Biochemist: The target is a STAS domain-containing protein from Nitrospirota.

Target sequence: MEETPITSMIPEASILRPLGDLTIFEAAQFHADLLALHQQEGPLHIDLREVTCMDSSCVQLMVAATRSGRVTVQGYSSRIRDKFEQIGFAQFLPTQES

Starting minibinder: MSEKRKIYIILEAFSWLVYQALNKKGIDVELFQEPIEDFLKTGDPKELAEQLKEIAKKYLPKEEFERIMKIVKKAEKEVENQ

Predicted structure:
């Protein structure tokens, strides 16, 4: 049994937690972060707890990322849910378990 | 305002109008799959805008497409006046 495998191997890189807005100005960095996230094996997480708004381009990037079937989106506010509803993508936001 | 920033603002206004219009017609997100995958690879907002424009022109009535383009042109002028 390896000395520190489980605790030191918890993959923080499998969790993407953007800070602040995900506007078109953040889209290039968000794109890079999504690519890096998908380099990890196993279940992936996008935690939107610190995201106050998302532009349509970032919504699309996230929807594309969720098509891998490996991504759980969580922590989103009602403002984010309303945005997804406005552009017709609410079905890509799973019900939060709070 | 820089030209890059203006491009990003216009892309967002355009994307919002196109997605909303196509969603009302029940258009599947699959139409955006290839443009989005290209954007994930390149990070190029101009290329994404051109591909969304081609989809909108193909799947929206001409009147609706032209209405969207007029709104986008107005937004572009407002950005220039700031």
């Amino acid at each position: 049994m390896e000395e520190t495998p489980i605790t030191s191997m918890i993959p923080e890189a499998s969790i993407l937690r953007p800070l602040g807005d995900l506007t078109i100005f953040e889209a290039a960095q968000f794109h890079a972060d999504l690519l890096a996230l998908h380099q990890q094996e196993g279940p992936l997480h996008i935690d939107l707890r610190e995201v106050t708004c998302m532009d349509s381009s970032c919504v699309q990037l996230m929807v594309a990322a969720t098509r891998s079937g490996r991504v759980t989106v969580q922590g989103y506010s009602s403002r984010i849910r309303d945005k997804f509803e406005q552009i017709g993508f609410a079905q890509f936001l799973p019900t939060q378990e709070s | 305002m820089s030209e890059k920033r203006k491009i990003y603002i216009i892309l967002e206004a355009f994307s919002w109008l196109v997605y909303q219009a196509l969603n009302k017609k029940g258009i599947d997100v699959e139409l955006f799959q290839e443009p989005i995958e290209d954007f994930l690879k390149t990070g190029d907002p101009k290329e994404l805008a051109e591909q969304l424009k081609e989809i909108a022109k193909k799947y929206l009535p001409k009147e609706e497409f032209e209405r969207i383009m007029k709104i986008v042109k107005k937004a572009e002028k407002e950005v220039e006046n700031q």

All structures here are predictions, and computation rather than measurement decides whether a change strengthens, weakens or maintains binding.

What does V29P do in the binder's loop?

Structural biologist: It is expected to help. Valine touches the target's F89 and F92, while proline keeps only F89. The binder settles differently, bringing its I36 against target L61 and its F39 against target I24. Proline restricts the backbone, which may favor that placement. This variant becomes the running best.

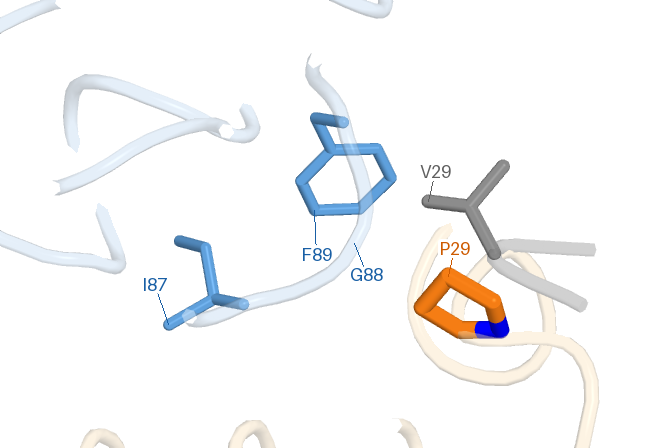
V29P near target I87, G88 and F89, with the old side chain gray, the new one orange and target residues blue, and the old binder overlaid on the new pose. Each close-up shows one of several predicted models, with close polar atoms joined by dashes; the text counts only contacts that most of the models share.

Biochemist: What about F39L, in the second helix?

Structural biologist: That is expected to hurt. Phenylalanine rests against target I24, and with leucine the binder has no reliably predicted placement. Losing that contact could contribute, but there is no dependable structure to check.

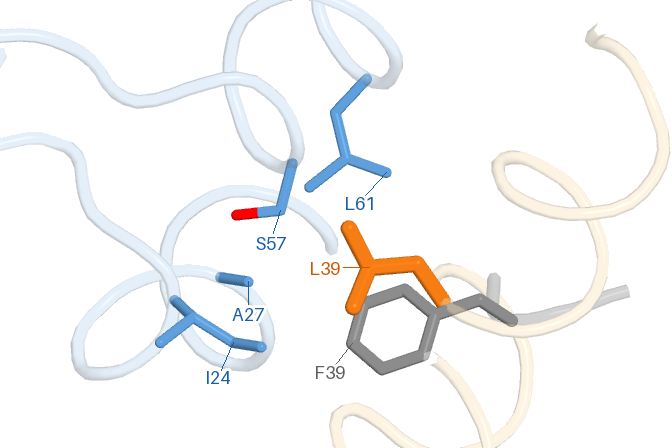
F39L with target I24, A27, S57 and L61.

Biochemist: Suppose we combine Y19L, F32A and F39Y.

Structural biologist: Predicted binding stays about the same. In the first helix, L19 still touches target Q60 and I87, but loses tyrosine's hydrogen bond to Q60 and its contacts with S56 and F89. Binder F32 only grazes Q60, whereas alanine hydrogen-bonds to it through the backbone. Y39 keeps the contact with target I24. Gains and losses may cancel, and none of these is carried forward.

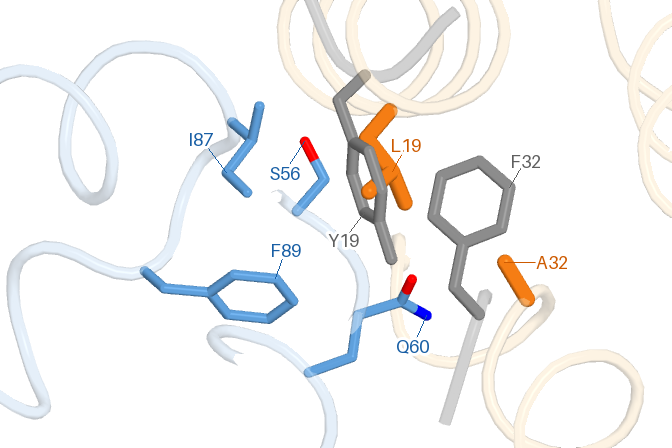
Y19L and F32A with target S56, Q60, I87 and F89.

Biochemist: And R5M, Y19V and L40Y together?

Structural biologist: They are expected to hurt badly, and the binding arrangement becomes uncertain. In the running best, R5 lies against target F25, Y19 reaches S56, Q60, I87 and F89, and L40 meets H31 and L61. Valine may be too short or tyrosine too bulky, but the three substitutions cannot be separated.

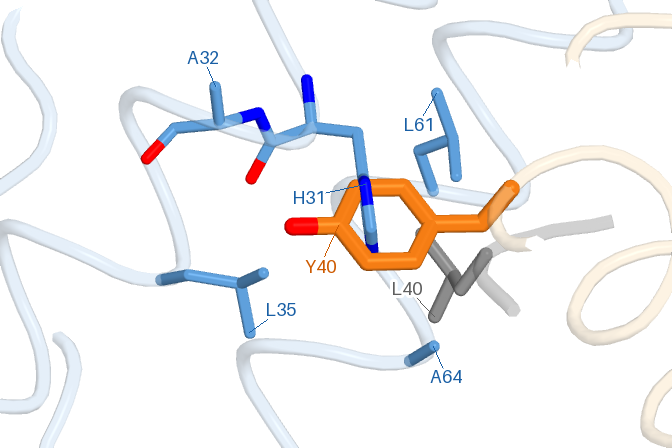
L40Y, overlaid on the earlier design's pose, with target H31, L35, L61 and A64.

Biochemist: Back in the loop, how does P29Y fare?

Structural biologist: It is expected to hurt. Tyrosine keeps proline's contact with target F89, adds F92, and both touches and hydrogen-bonds to R67. Those additions don't explain the outcome, though binder L11 does lose target I24. Proline's effect on the loop's shape may matter more than a longer reach.

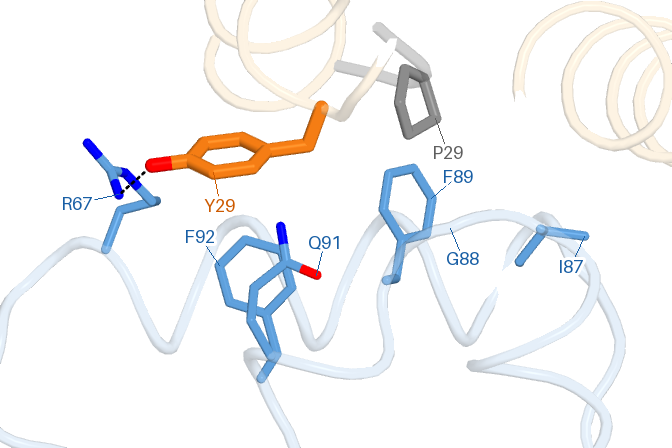
P29Y with target R67, F89, Q91 and F92.

Biochemist: What happens with L11R, in the first helix?

Structural biologist: Expect it to hurt a great deal. Leucine sits against target I24, and the arginine variant yields no trustworthy complex. A charged group is probably a poor neighbor for that hydrophobic side chain.

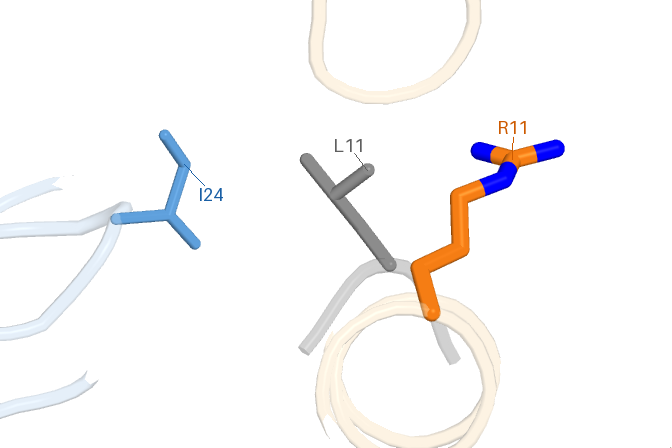
L11R beside target I24.

Biochemist: How about I36L, in the second helix?

Structural biologist: It is expected to be roughly neutral. Leucine retains isoleucine's contacts with target Q60 and L61 and adds S57. In this setting either isomer seems to fit, and the running best keeps isoleucine.

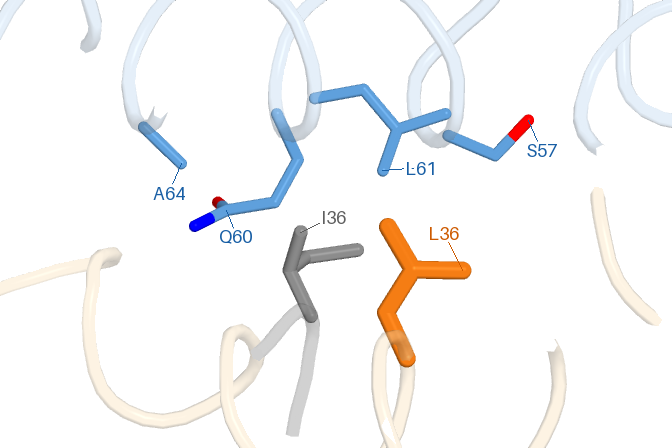
I36L with target S57, Q60, L61 and A64.

Biochemist: What does F32T do in the loop?

Structural biologist: It is expected to hurt severely, leaving the binder's position unresolved. Phenylalanine hardly reaches target Q60, so contacts offer little explanation. Alanine was tolerated here alongside other substitutions, so perhaps threonine's branched, polar side chain disturbs the binder's own structure.

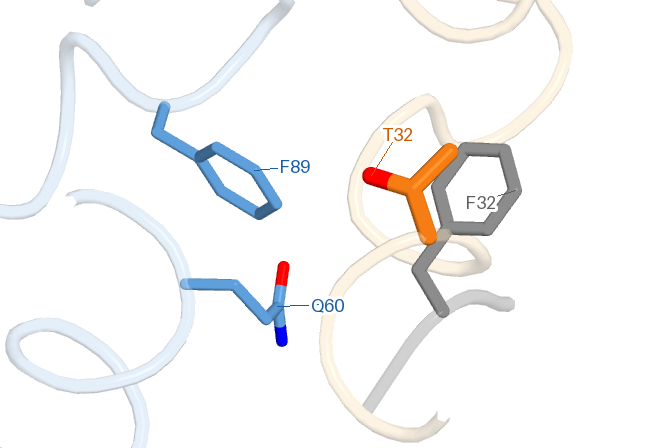
F32T, overlaid on the earlier design's pose, with target Q60 and F89.

Biochemist: And L48F, in the third helix?

Structural biologist: Little change is expected. Neither side chain touches the target consistently. Some contacts rearrange elsewhere, including a new salt bridge from binder D28 to target R67, without a net predicted benefit.

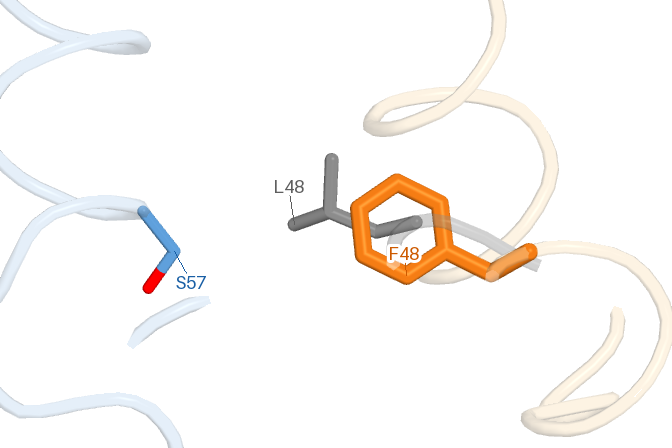
L48F with target S57.

Biochemist: What about W16S, in the first helix?

Structural biologist: That is expected to help greatly. Tryptophan lies against target K83 and Q86, while serine hydrogen-bonds to K83. Binder Q20 and N23 also gain hydrogen bonds to the backbone of target Q86 and I87, respectively. Removing the large ring plausibly lets the helix sit more snugly along this edge. The running best now carries V29P and W16S.

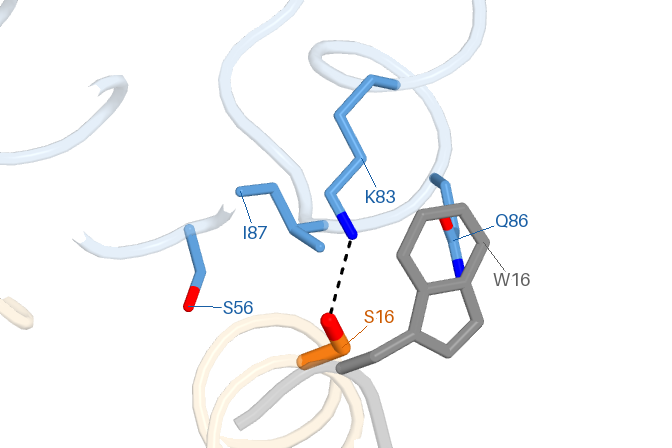
W16S with target S56, K83, Q86 and I87.

Biochemist: From there, take Q20K, I36L and E37M.

Structural biologist: The combination is expected to hurt a lot. Binder K20 touches target Q86 and I87 but lacks glutamine's hydrogen bond to the Q86 backbone. L36 leaves target S57 and L61 for V63, A64 and F89, keeping Q60. Position 37 goes from brushing target H31 to touching R67. The binder moves and S16 loses its bond to target K83, but this variant alone cannot assign blame.

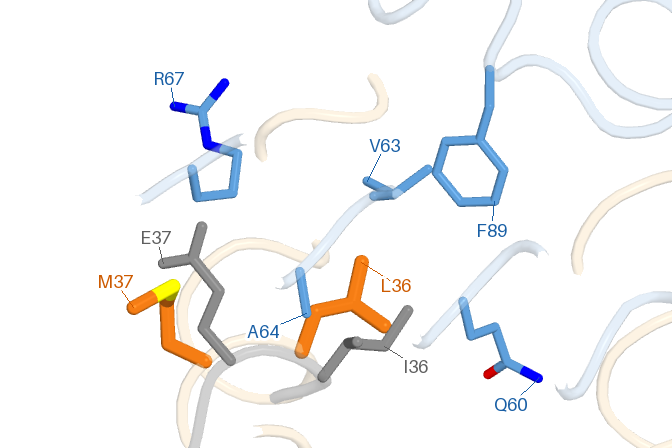
I36L and E37M with target Q60, V63, A64, R67 and F89, the old binder overlaid on the new pose.

Biochemist: And I36L alone, on this running best?

Structural biologist: Now it is expected to hurt sharply. Leucine again trades target S57 and L61 for V63, A64 and F89, and binder Q20 and N23 lose their bonds to the target backbone. The same substitution was neutral before W16S, which suggests that the new fit is more sensitive to side-chain shape here.

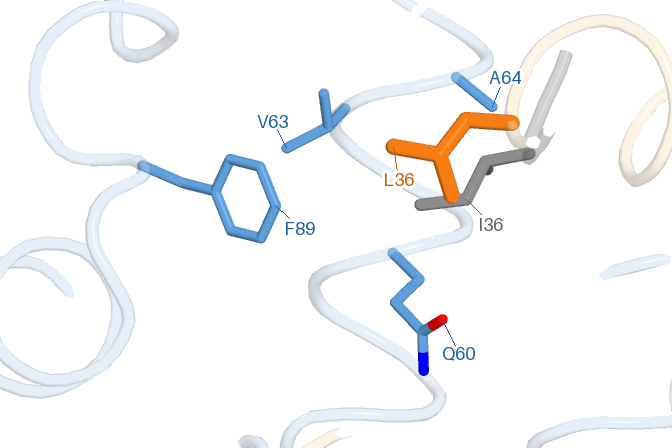
I36L with target Q60, V63, A64 and F89, the old binder overlaid on the new pose.

Biochemist: How does Q33W do, in the second helix?

Structural biologist: It is expected to hurt considerably. Glutamine hydrogen-bonds to target Q60 and touches A64, whereas tryptophan keeps only A64. Binder Q20 also loses its bond to the backbone of target Q86. In this arrangement the ring seems to find nothing to make up for those losses.

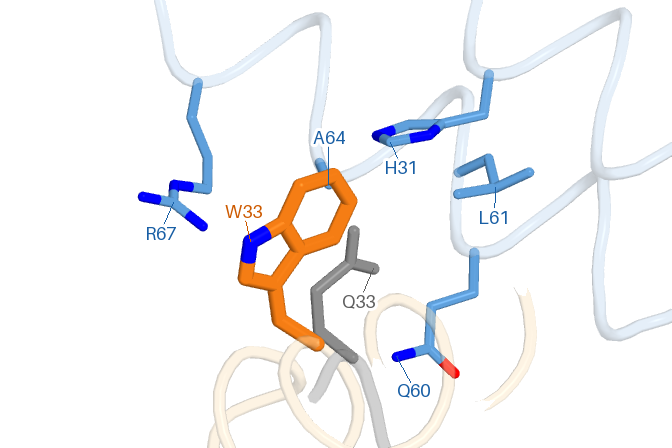
Q33W with target H31, Q60, L61, A64 and R67.

Biochemist: What about S15N, in the first helix?

Structural biologist: Binding is expected to stay much as it is. Serine and asparagine both only skim target S56, so little appears to be at stake. Serine stays.

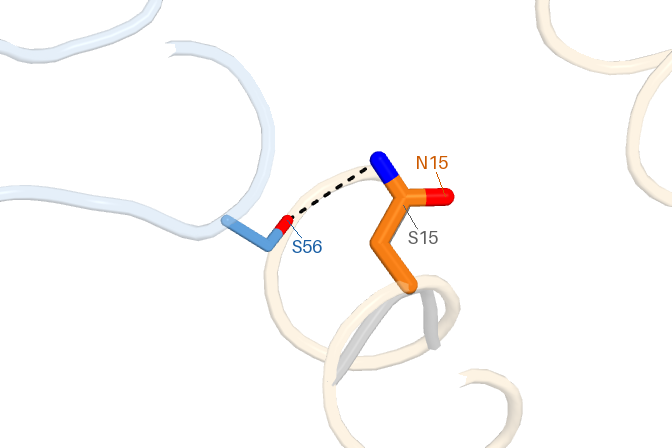
S15N beside target S56.

Biochemist: And E12N, one turn away?

Structural biologist: That is expected to hurt heavily. Glutamate forms a salt bridge with target K83 and hydrogen-bonds to both the side chain and backbone of S56, despite the like charge of nearby D55. The shorter, neutral asparagine merely touches D55, and binder Q20 and N23 lose their bonds to the target backbone too. Glutamate's reach and charge probably anchor the helix.

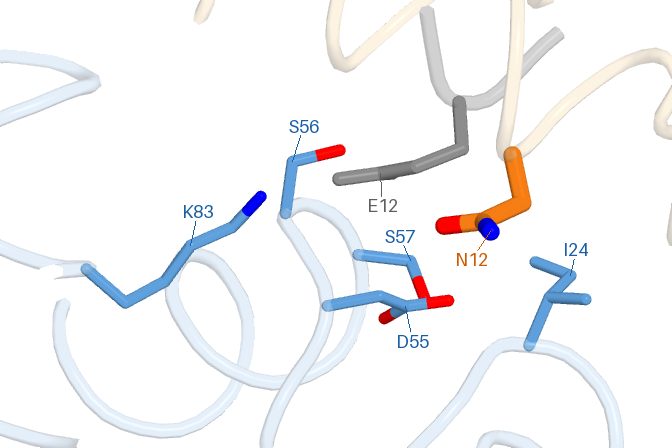
E12N with target I24, D55, S56, S57 and K83.

Biochemist: Consider R5H, S16K and Q33F together.

Structural biologist: They are expected to hurt substantially. Binder H5 keeps target F25 and adds I24. K16 gives up serine's hydrogen bond to target K83 and touches I87, while F33 leaves target Q60 and A64 for R67. The binder also repositions. Lysine restores bulk and brings positive charge near K83, a plausible problem, though the other substitutions may contribute.

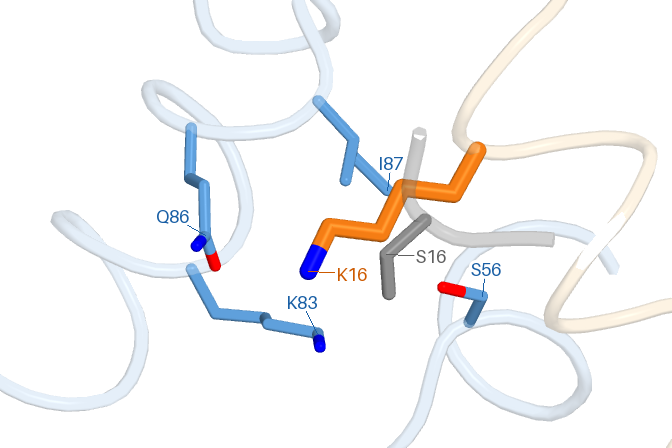
S16K with target S56, K83, Q86 and I87.

Biochemist: What of R5K, S15T and F39S?

Structural biologist: Overall, the expected effect is neutral. Binder positions 5 and 39 lose their steady contacts with target F25 and I24, and hydrogen bonds from S16, Q20 and Q33 disappear. Possibly compensating, T15 sits more firmly against target S56, and binder E37 reaches target H31 and L61. The running best is unchanged, but a ring at 39 apparently isn't indispensable.

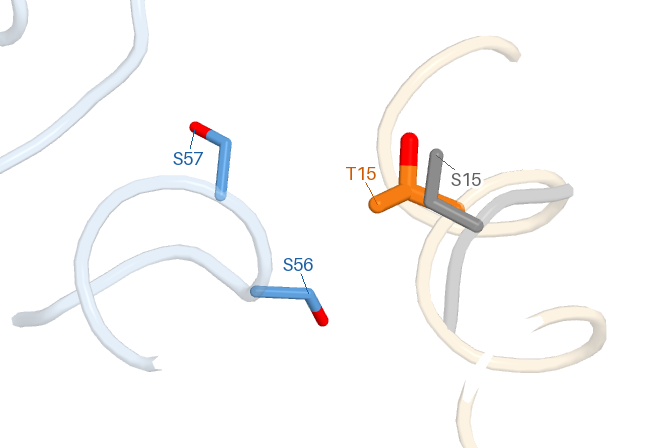
S15T with target S56 and S57.

Biochemist: And Y19L and Q33W with P45M, in the third helix?

Structural biologist: Together they are expected to help. Binder L19 loses target S56 and the hydrogen bond to Q60, but still touches Q60, I87 and F89. W33 also gives up a bond to Q60 and now spreads across target V63, A64, R67 and F92. M45 reaches target I24 and S57, where proline had no lasting contact. The binder takes a new position, and its E12 exchanges the salt bridge with target K83 for a bond to the S57 backbone.

Q33W was unfavorable alone, so its companions may let the ring find this broader surface, though no single substitution can take the credit. All three join the running best.

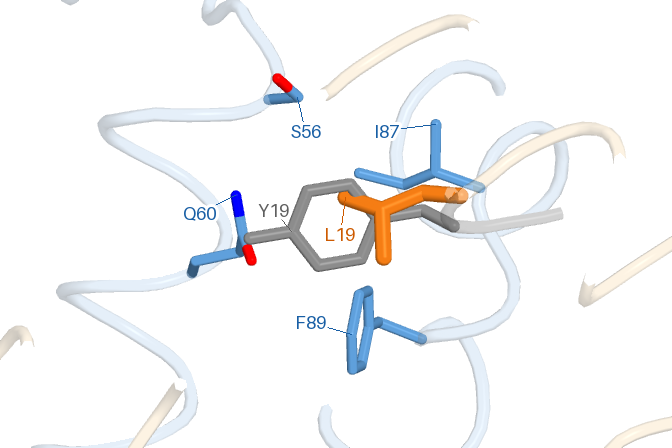
Y19L with target S56, Q60, I87 and F89.

Biochemist: On that design, what does F39W do?

Structural biologist: It is expected to hurt markedly. Phenylalanine now rests against target S57 and L61, while tryptophan contacts Q60 and L61. Binder I36 loses target Q60, and binder L40 loses target L34. The larger ring may crowd its neighbors out of place.

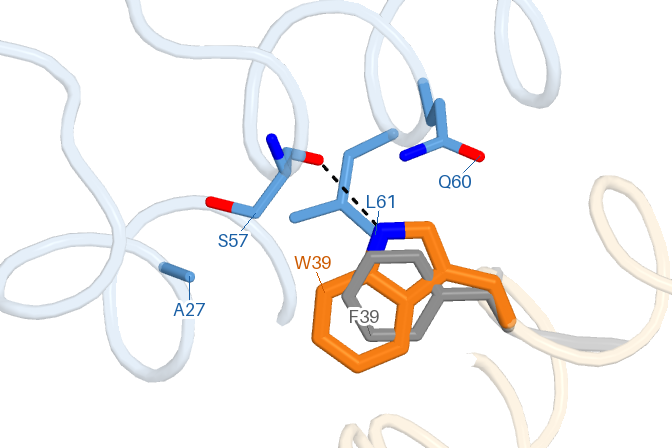
F39W with target A27, S57, Q60 and L61.

Biochemist: Which design is best overall?

Structural biologist: The one carrying W16S, Y19L, V29P, Q33W and P45M. It is predicted to bind far better than the start, with a confidently modelled interface.

Final sequence: MSEKRKIYIILEAFSSLVLQALNKKGIDPELFWEPIEDFLKTGDMKELAEQLKEIAKKYLPKEEFERIMKIVKKAEKEVENQ

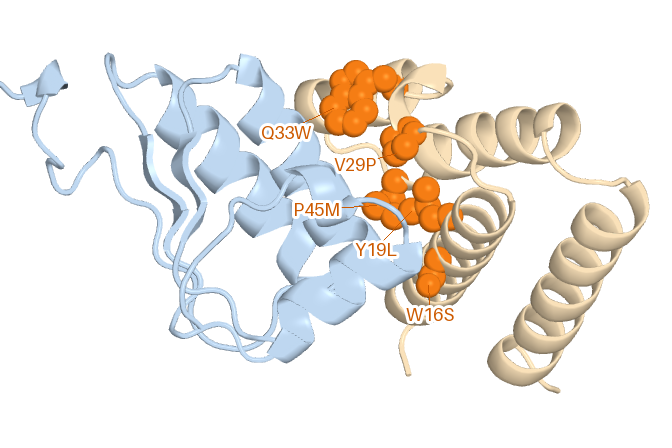
The whole final complex, with the target pale blue, the binder pale orange and side chains that differ from the start as orange spheres.

Biochemist: So what does this target want from a binder?

Structural biologist: The predictions favor broad hydrophobic coverage with a few well-placed polar groups. Binder L19, P29, W33 and I36 cover the target's V63, A64, I87, F89 and F92, with tryptophan favored only alongside L19 and M45. Binder F39 meets target S57 and L61, and L40 meets L34, A64 and A65. Binder R5, Y8, I9 and M45 surround target I24 and F25.

For polar contacts, they favor glutamate at binder position 12, hydrogen-bonding to target S56 and S57, and the amides of Q20 and N23, bonding along target E85 and Q86. Binder E30 pairs with target R67. A small residue suits binder position 16, and proline suits 29.

They argue against arginine at binder position 11, asparagine at 12, tryptophan at 16, tyrosine at 29, threonine at 32, leucine or tryptophan at 39, and leucine at 36 once serine is at 16. More contacts do not guarantee better predicted binding, and a substitution's value can change with the rest of the binder.